Mutating a minibinder against a YueH-like protein

A tryptophan, the bulkiest of the amino acids, sits on one of the strands at the site considered here, among a mix of nonpolar, polar and charged residues. The target is a YueH-like protein from Bacillaceae, possibly a single domain of it, and the binder is a 68-residue minibinder.

Target sequence: MKIRMANIDYEGRKVGQVYLHENKKEETTLIAIPDLEWSTVVSYEEEIEEMKMRVFASLKERTNEEVGREMTAKINYWVREM

Starting binder: GNEVKIEKDAKLSEELIKKIVELAKKGEAIVWQSNDKYFVLYQDDNGQYYLLFISKEQFEELIRRIKQ

Folding the sequences together gives this model.
Amino acid sequence: MKIRMANIDYEGRKVGQVYLHENKKEETTLIAIPDLEWSTVVSYEEEIEEMKMRVFASLKERTNEEVGREMTAKINYWVREM
Amino acid sequence: GNEVKIEKDAKLSEELIKKIVELAKKGEAIVWQSNDKYFVLYQDDNGQYYLLFISKEQFEELIRRIKQ
């Protein structure tokens, strides 16, 4: 399990901890952001732009466009470095 | 697939507690605190992922059993 710090401002608080848990057998990564009560699973097989659009749409609906865009970019970066 | 079931005030049955503790001891579930939130991340036998927000009391009980 890996922890990354987003440090994104949302509703007067910092969204800090993002949890990434890789499952190599299933070729997936679970991503959780407890401060947003949000989580998703990304697959090794998922096309990069498709993943980014899906994650952005989900985060945008949970928060807003600015947080969604910034958090999606950070998630994409962290998933690629693994 | 890529869906995670999120429960904001999860009630943990004894059966589910035992399952989470077993998984956590294997490093296959996460029982953690982030700021003022206590949560469990785990995958059930059908491959369904869960993010459960629990009480501080439930969190402390899970930690206690994991350390046994």
């Amino acid at each position: 399990m890996k922890i990354r710090m987003a440090n994104i401002d949302y509703e007067g608080r910092k969204v800090g901890q993002v949890y990434l848990h890789e499952n190599k057998k299933e070729e997936t990564t679970l991503i959780a952001i407890p401060d947003l009560e949000w989580s998703t699973v990304v697959s090794y097989e998922e096309e990069i732009e498709e993943m980014k659009m899906r994650v952005f749409a989900s985060l945008k609906e949970r928060t807003n466009e600015e947080v969604g865009r910034e958090m999606t970019a950070k998630i994409n970066y962290w998933v690629r470095e693994m | 697939g890529n869906e995670v079931k999120i429960e904001k005030d999860a009630k943990l049955s004894e059966e589910l507690i035992k399952k989470i503790v077993e998984l956590a001891k294997k490093g296959e579930a996460i029982v953690w605190q982030s700021n003022d939130k206590y949560f469990v991340l785990y995958q059930d036998d059908n491959g369904q992922y869960y993010l459960l927000f629990i009480s501080k009391e439930q969190f402390e009980e899970l930690i206690r059993r994991i350390k046994q």

Every structure and binding outcome here is a computer prediction, not a measurement. Each variant makes one binder mutation in the running best. At first that is the starting design, which cannot be placed on the target with confidence.

1. Problem: How does Leu51→Phe, on the binder's fourth strand, alter recognition of the target? Solution: Predicted recognition is about the same. Leucine has no reliable contacts, while the larger ring lies against target Ala32, Ile33, Pro34, Glu37, Trp38 and Ser39. These contacts do not explain the lack of gain, and the mutation is not kept.

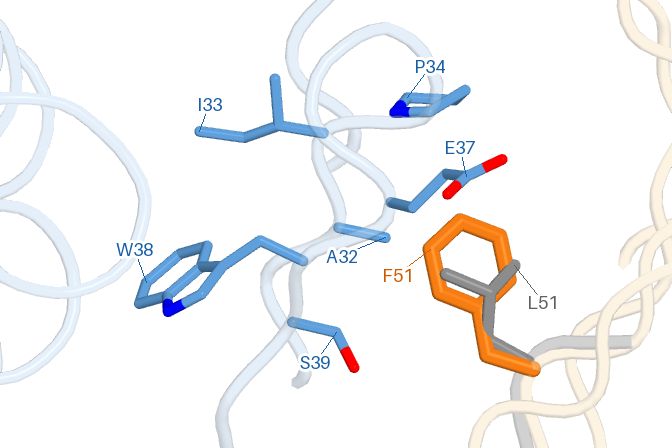
Leu51→Phe near target Ala32, Ile33, Pro34 and Trp38, with the old side chain gray, the new one orange and target residues blue. In every panel, a dashed line is a polar contact in that particular model; the text goes by what most predictions agree on, which may be fewer bonds.

2. Problem: Is Trp32→Pro, on the binder's second strand, predicted to improve on the running best? Solution: No, the two are roughly equal. Proline removes a large ring, but also restricts the backbone and takes away its hydrogen bond donor. The binder's placement stays uncertain.

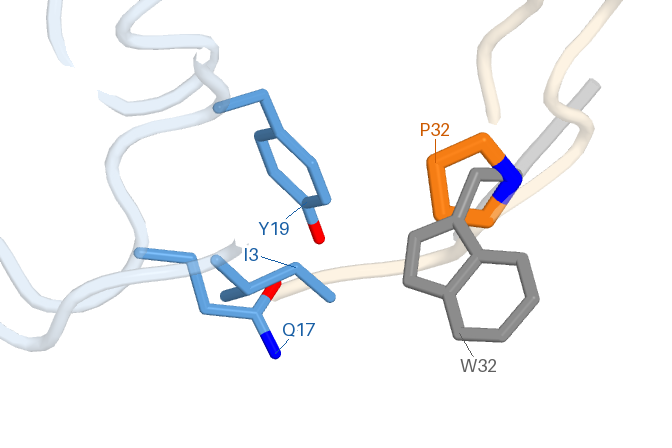
Trp32→Pro, with target Ile3, Gln17 and Tyr19.

3. Problem: Does Ile6→Asn, on the first strand, make this a weaker binder? Solution: Not weaker, just equivalent in the prediction. A short polar amide replaces a branched hydrocarbon, and neither has contacts that can be trusted.

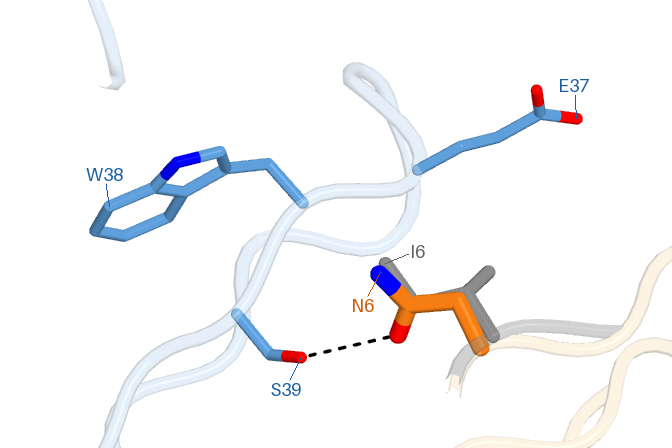
Ile6→Asn, with target Glu37, Trp38 and Ser39.

4. Problem: Good or bad for binding: Ser34→Thr, on the second strand? Solution: Neither, as modelled. Threonine keeps the hydroxyl and generally suits strands, but the binder still finds no definite seat on the target.

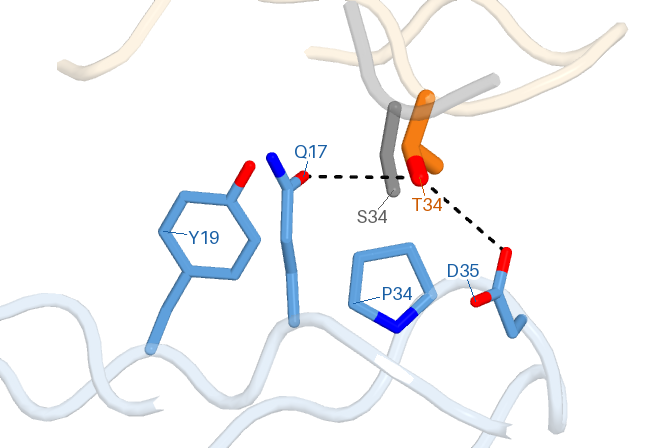
Ser34→Thr, with target Gln17, Tyr19, Pro34 and Asp35.

5. Problem: Does predicted binding survive Leu51→Gln intact? Solution: No, it weakens. Neither design docks reliably. Since phenylalanine is tolerated here, this fourth-strand position may prefer a nonpolar side chain to an amide that needs hydrogen bond partners.

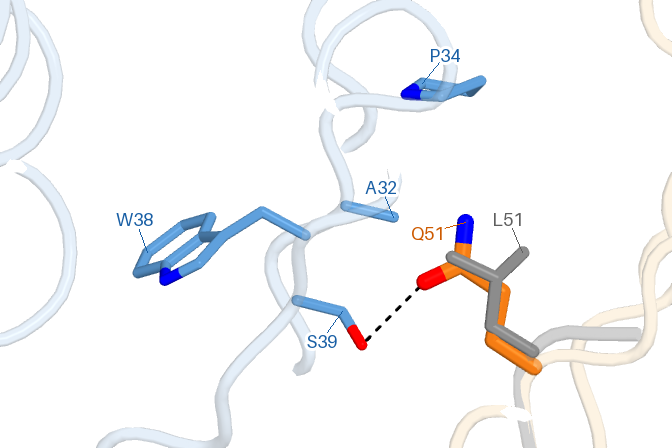
Leu51→Gln, with target Ala32, Pro34, Trp38 and Ser39.

6. Problem: How does Asn2→Lys, in the binder's opening loop, alter recognition? Solution: Computed recognition is essentially unchanged. The side chain becomes longer and positively charged, but no dependable partner on the target emerges.

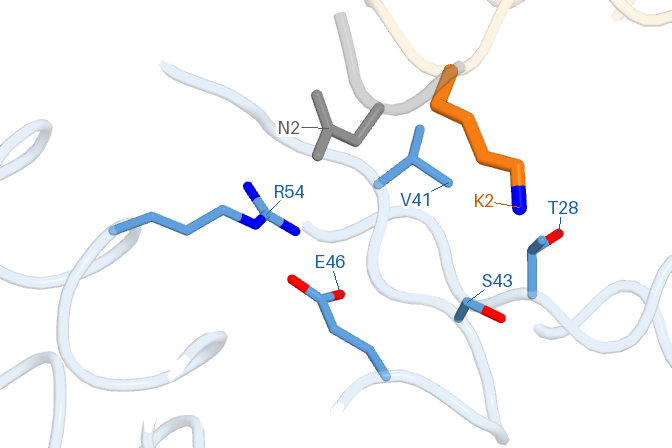
Asn2→Lys, with target Thr28, Val41 and Glu46.

7. Problem: Is Trp32→Met expected to improve on the running best? Solution: No, it comes out about level. Methionine is slimmer and more flexible than tryptophan, though still sizeable, and how the second strand meets the target remains unresolved.

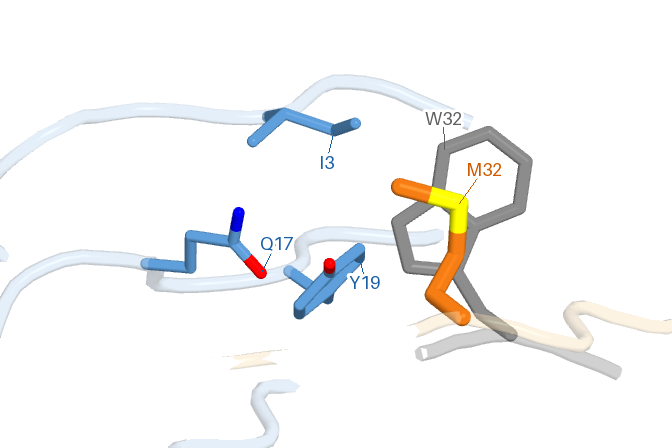
Trp32→Met, with target Ile3, Gln17 and Tyr19.

8. Problem: Does Leu51→Val weaken the binder's hold on the target? Solution: No, the predicted hold is much the same. Leucine's contacts are uncertain, and the shorter valine only grazes target Ser39. It keeps the position nonpolar, which may be why it fares better than glutamine.

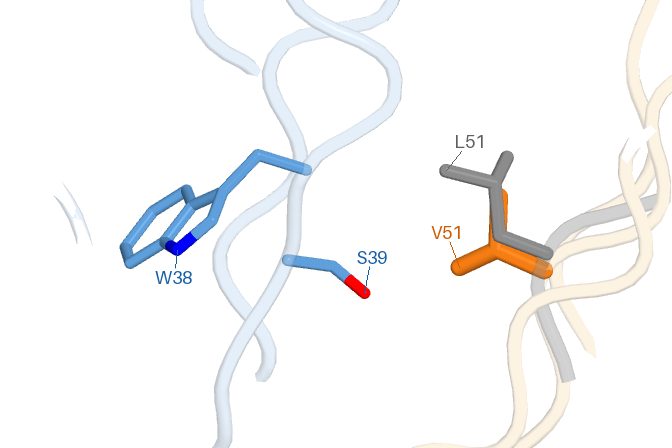
Leu51→Val, with target Trp38 and Ser39.

9. Problem: Good or bad for binding: Phe53→Ile, on the fourth strand? Solution: Bad, according to the prediction. Both residues are hydrophobic, so the ring's size or flatness may matter, but neither design offers trustworthy contacts to confirm this.

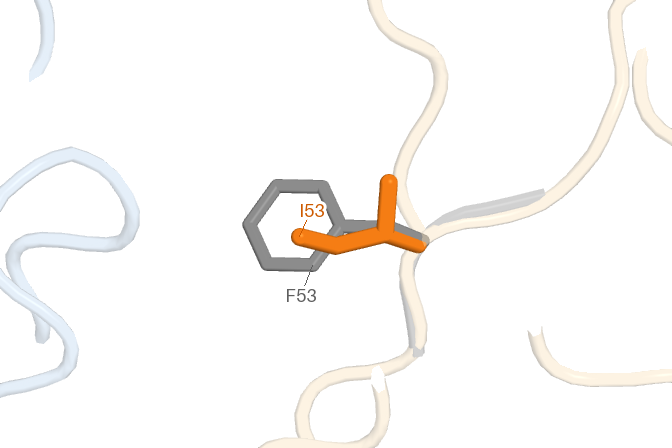
Phe53→Ile, with the old binder laid onto the new pose and no target residue close enough to draw.

10. Problem: Does modelled binding survive Asn35→Arg, in the loop after the second strand? Solution: Yes, at about the same level. Where asparagine has no assured partner, arginine hydrogen bonds to the backbone of target Lys14 and forms a salt bridge with target Asp35. The charges match, yet no advantage follows, and asparagine stays.

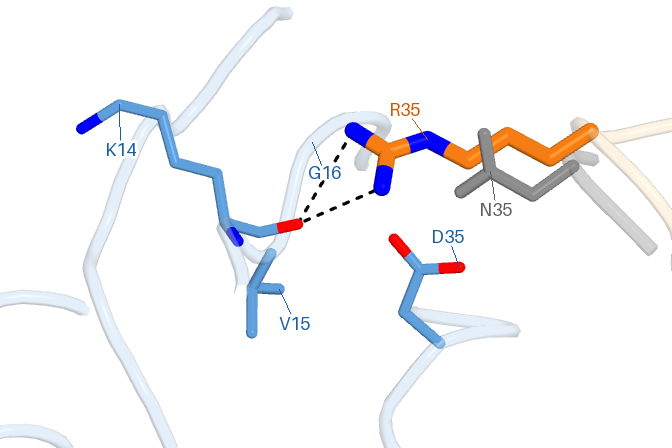
Asn35→Arg, with target Lys14, Val15, Gly16 and Asp35.

11. Problem: How does Ser34→Arg alter the way the binder recognises the target? Solution: Predicted recognition hardly moves. Exchanging a small hydroxyl for a long, positive side chain on the second strand leaves the docking as uncertain as before.

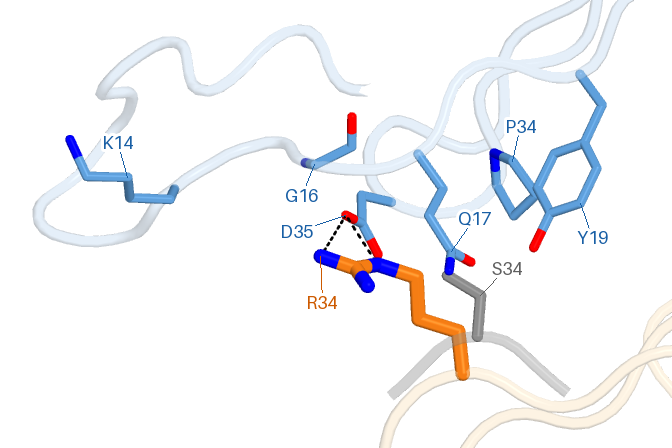
Ser34→Arg, with target Gln17, Tyr19, Pro34 and Asp35.

12. Problem: Is Val4→Phe, in the opening loop, predicted to improve on the running best? Solution: No, it is a step backward. The ring may be too bulky for this spot, although that is a guess, as neither design settles convincingly on the target.

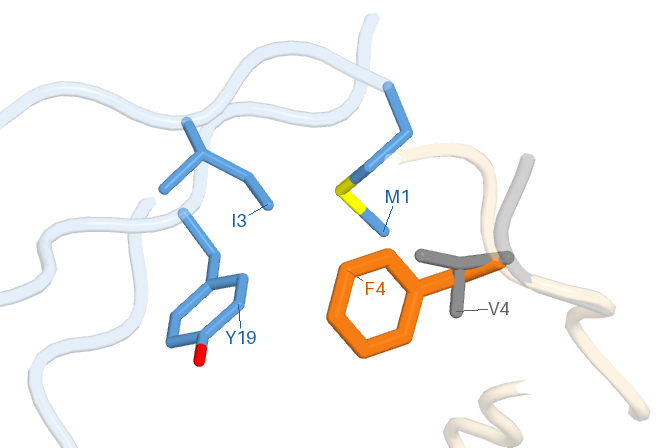
Val4→Phe, with the old binder laid onto the new pose, beside target Met1, Ile3 and Tyr19.

13. Problem: Does Lys8→Asn, on the first strand, make this a weaker binder? Solution: Yes, it is predicted to be weaker. Losing lysine's reach and positive charge could matter at a site with acidic residues, but no reliable contacts in either design establish the cause.

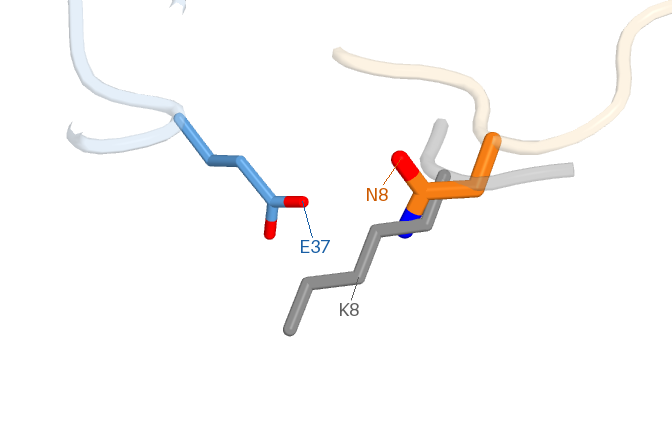
Lys8→Asn, with target Glu37.

14. Problem: Good or bad for binding: Trp32→Gly, on the second strand? Solution: Good, as modelled, and this variant becomes the running best. The previously unplaced binder now takes a definite position, although glycine itself makes no consistent contact with the target. Since proline and methionine bring no gain, the benefit may come from removing the side chain altogether or from freeing the backbone, either of which could let neighbouring residues settle against the target.

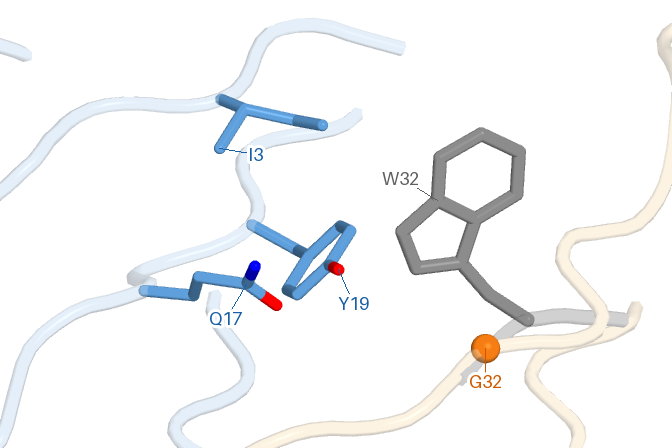
Trp32→Gly, with target Ile3, Gln17 and Tyr19.

15. Problem: Does predicted binding survive Leu41→Phe, on the third strand, intact? Solution: No, it weakens. In the running best, leucine nestles against target Met1, Tyr19, Leu30 and Ala32, a largely hydrophobic patch. With phenylalanine, the placement becomes uncertain again. Leucine probably fills the available space already, leaving too little room for a rigid ring.

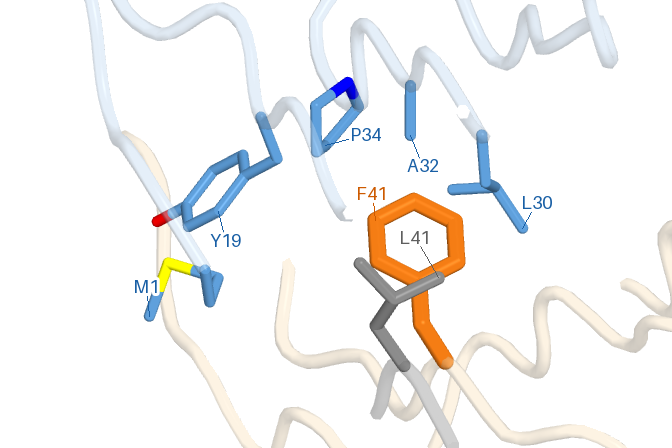
Leu41→Phe, with target Met1, Tyr19, Leu30 and Ala32.

16. Problem: How does Leu51→Phe alter recognition when the binder carries Gly32? Solution: Predicted recognition improves greatly, and the mutation is carried forward. Leucine only brushes target Trp38 and Ser39, whereas phenylalanine presses against both and reaches target Ala32, Ile33 and Pro34. Elsewhere, binder Gln33 gains a backbone hydrogen bond to target Gln17, and binder Lys37 loses contact with target Asp35. The ring plausibly covers nonpolar surface that leucine cannot reach. The same mutation is neutral in the starting design, so its value depends on Gly32, perhaps because the binder must first sit properly.

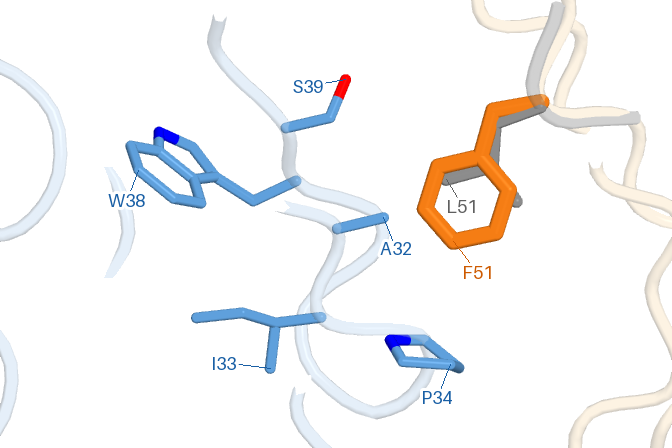
Leu51→Phe, with target Ala32, Ile33, Pro34, Trp38 and Ser39.

17. Problem: Is Ile6→Gln, on the first strand, predicted to improve on the running best? Solution: Yes, and it joins Gly32 and Phe51 in the binder. Isoleucine rests on target Trp38, while glutamine hydrogen bonds to target Ser39 and the backbone of target Glu37. These bonds appear to outweigh both the lost packing and a lost salt bridge between binder Lys8 and target Glu37. Asparagine may be too short to do the same, but it is tried only in the starting design, so length is not isolated as the cause.

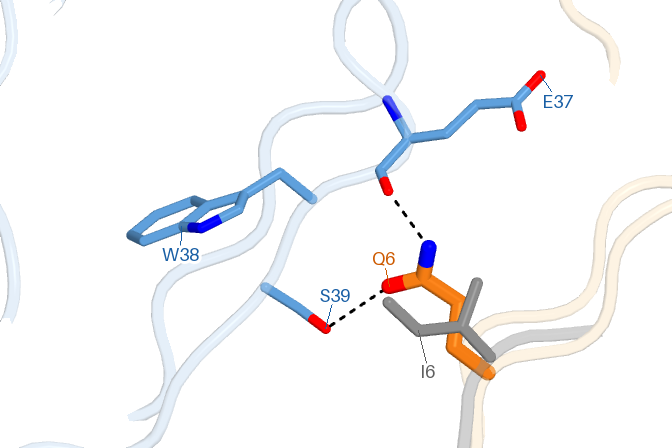
Ile6→Gln, with target Glu37, Trp38 and Ser39.

18. Problem: Does Phe39→Leu, on the third strand, make this a weaker binder? Solution: Yes, far weaker in the prediction. Both side chains touch target Tyr19 and Pro34, but contacts shift elsewhere. Binder Gln33 and Asn35 lose their hydrogen bonds to target Gln17 and Lys14 respectively, and binder Asn2 leaves target Val41. In exchange, binder Gln6 bonds to the backbone of target Ser39, binder Lys8 regains its salt bridge with target Glu37, and binder Ser34 meets target Pro34. Aromatic rings pack well against tyrosine and proline, and this one may hold the neighbouring strand and loop in position.

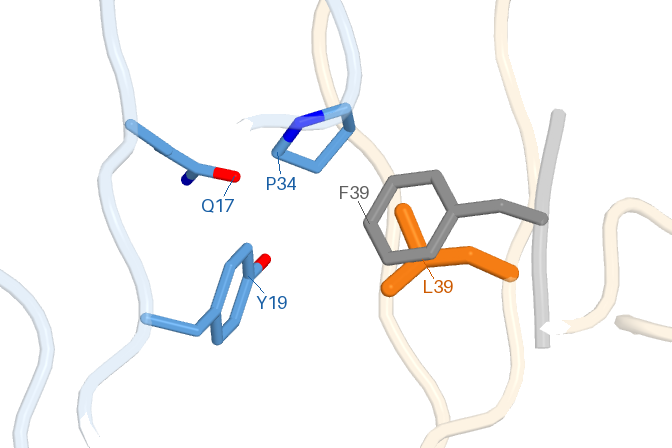
Phe39→Leu, with target Gln17, Tyr19 and Pro34.

19. Problem: Good or bad for binding: Asn35→Leu, in the loop after the second strand? Solution: Bad, as computed. Asparagine hydrogen bonds to target Asp35 and the backbone of target Lys14. Leucine merely leans on that aspartate, and binder Ser34 loses contact with target Gln17. This polar corner seems to need a hydrogen bond donor, which would also explain why arginine is tolerated in the starting design.

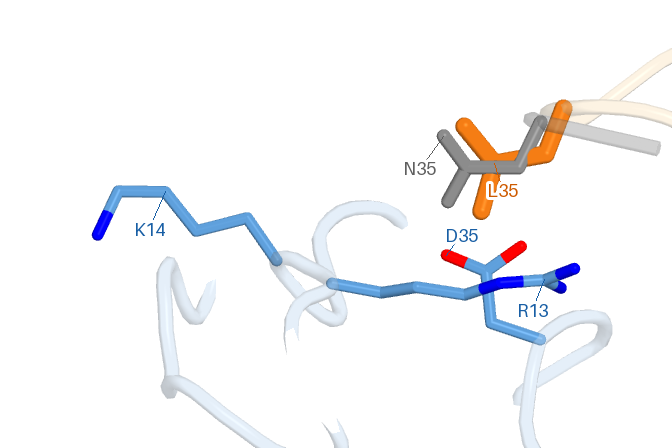
Asn35→Leu, with target Arg13, Lys14 and Asp35.

The best design overall is variant 17, which combines Trp32→Gly, Leu51→Phe and Ile6→Gln. It is predicted to bind far better than the starting design, and its interface is modelled with confidence.

Final binder: GNEVKQEKDAKLSEELIKKIVELAKKGEAIVGQSNDKYFVLYQDDNGQYYFLFISKEQFEELIRRIKQ

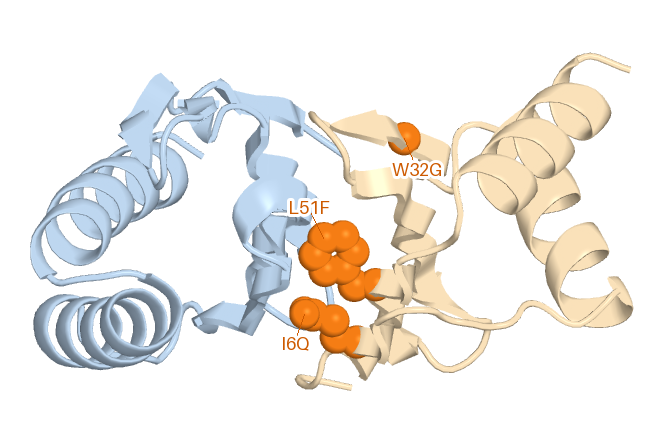
The whole final complex, with the target pale blue, the binder pale orange and the side chains that differ from the start as orange spheres.

Against this target, the predictions favor a closely fitted hydrophobic centre on the binder's third and fourth strands. That means an aromatic Phe39 against target Tyr19 and Pro34, a medium-sized Leu41 against target Met1, Tyr19, Leu30 and Ala32, and Phe51 across target Ala32, Ile33, Pro34 and Ser39, with glycine at binder position 32 allowing that last ring to pay off. Binder Phe53 adds a ring against target Pro34 and Glu37. Binder Ile30 and Tyr49 extend the packing, though no variant tests them.

Around this centre, the predictions favor hydrogen bonding side chains: binder Gln6 for target Glu37 and Ser39, and binder Asn35 for target Lys14 and Asp35. Binder Gln33, Ser34 and Lys37 supply further polar links to target Gln17, Asp35 and Glu37 respectively. On the binder, the predictions discourage added bulk at positions 4 and 41, aliphatic replacements for the rings at 39 and 53, glutamine at 51, leucine at 35 and, at least in the starting design, asparagine at 8.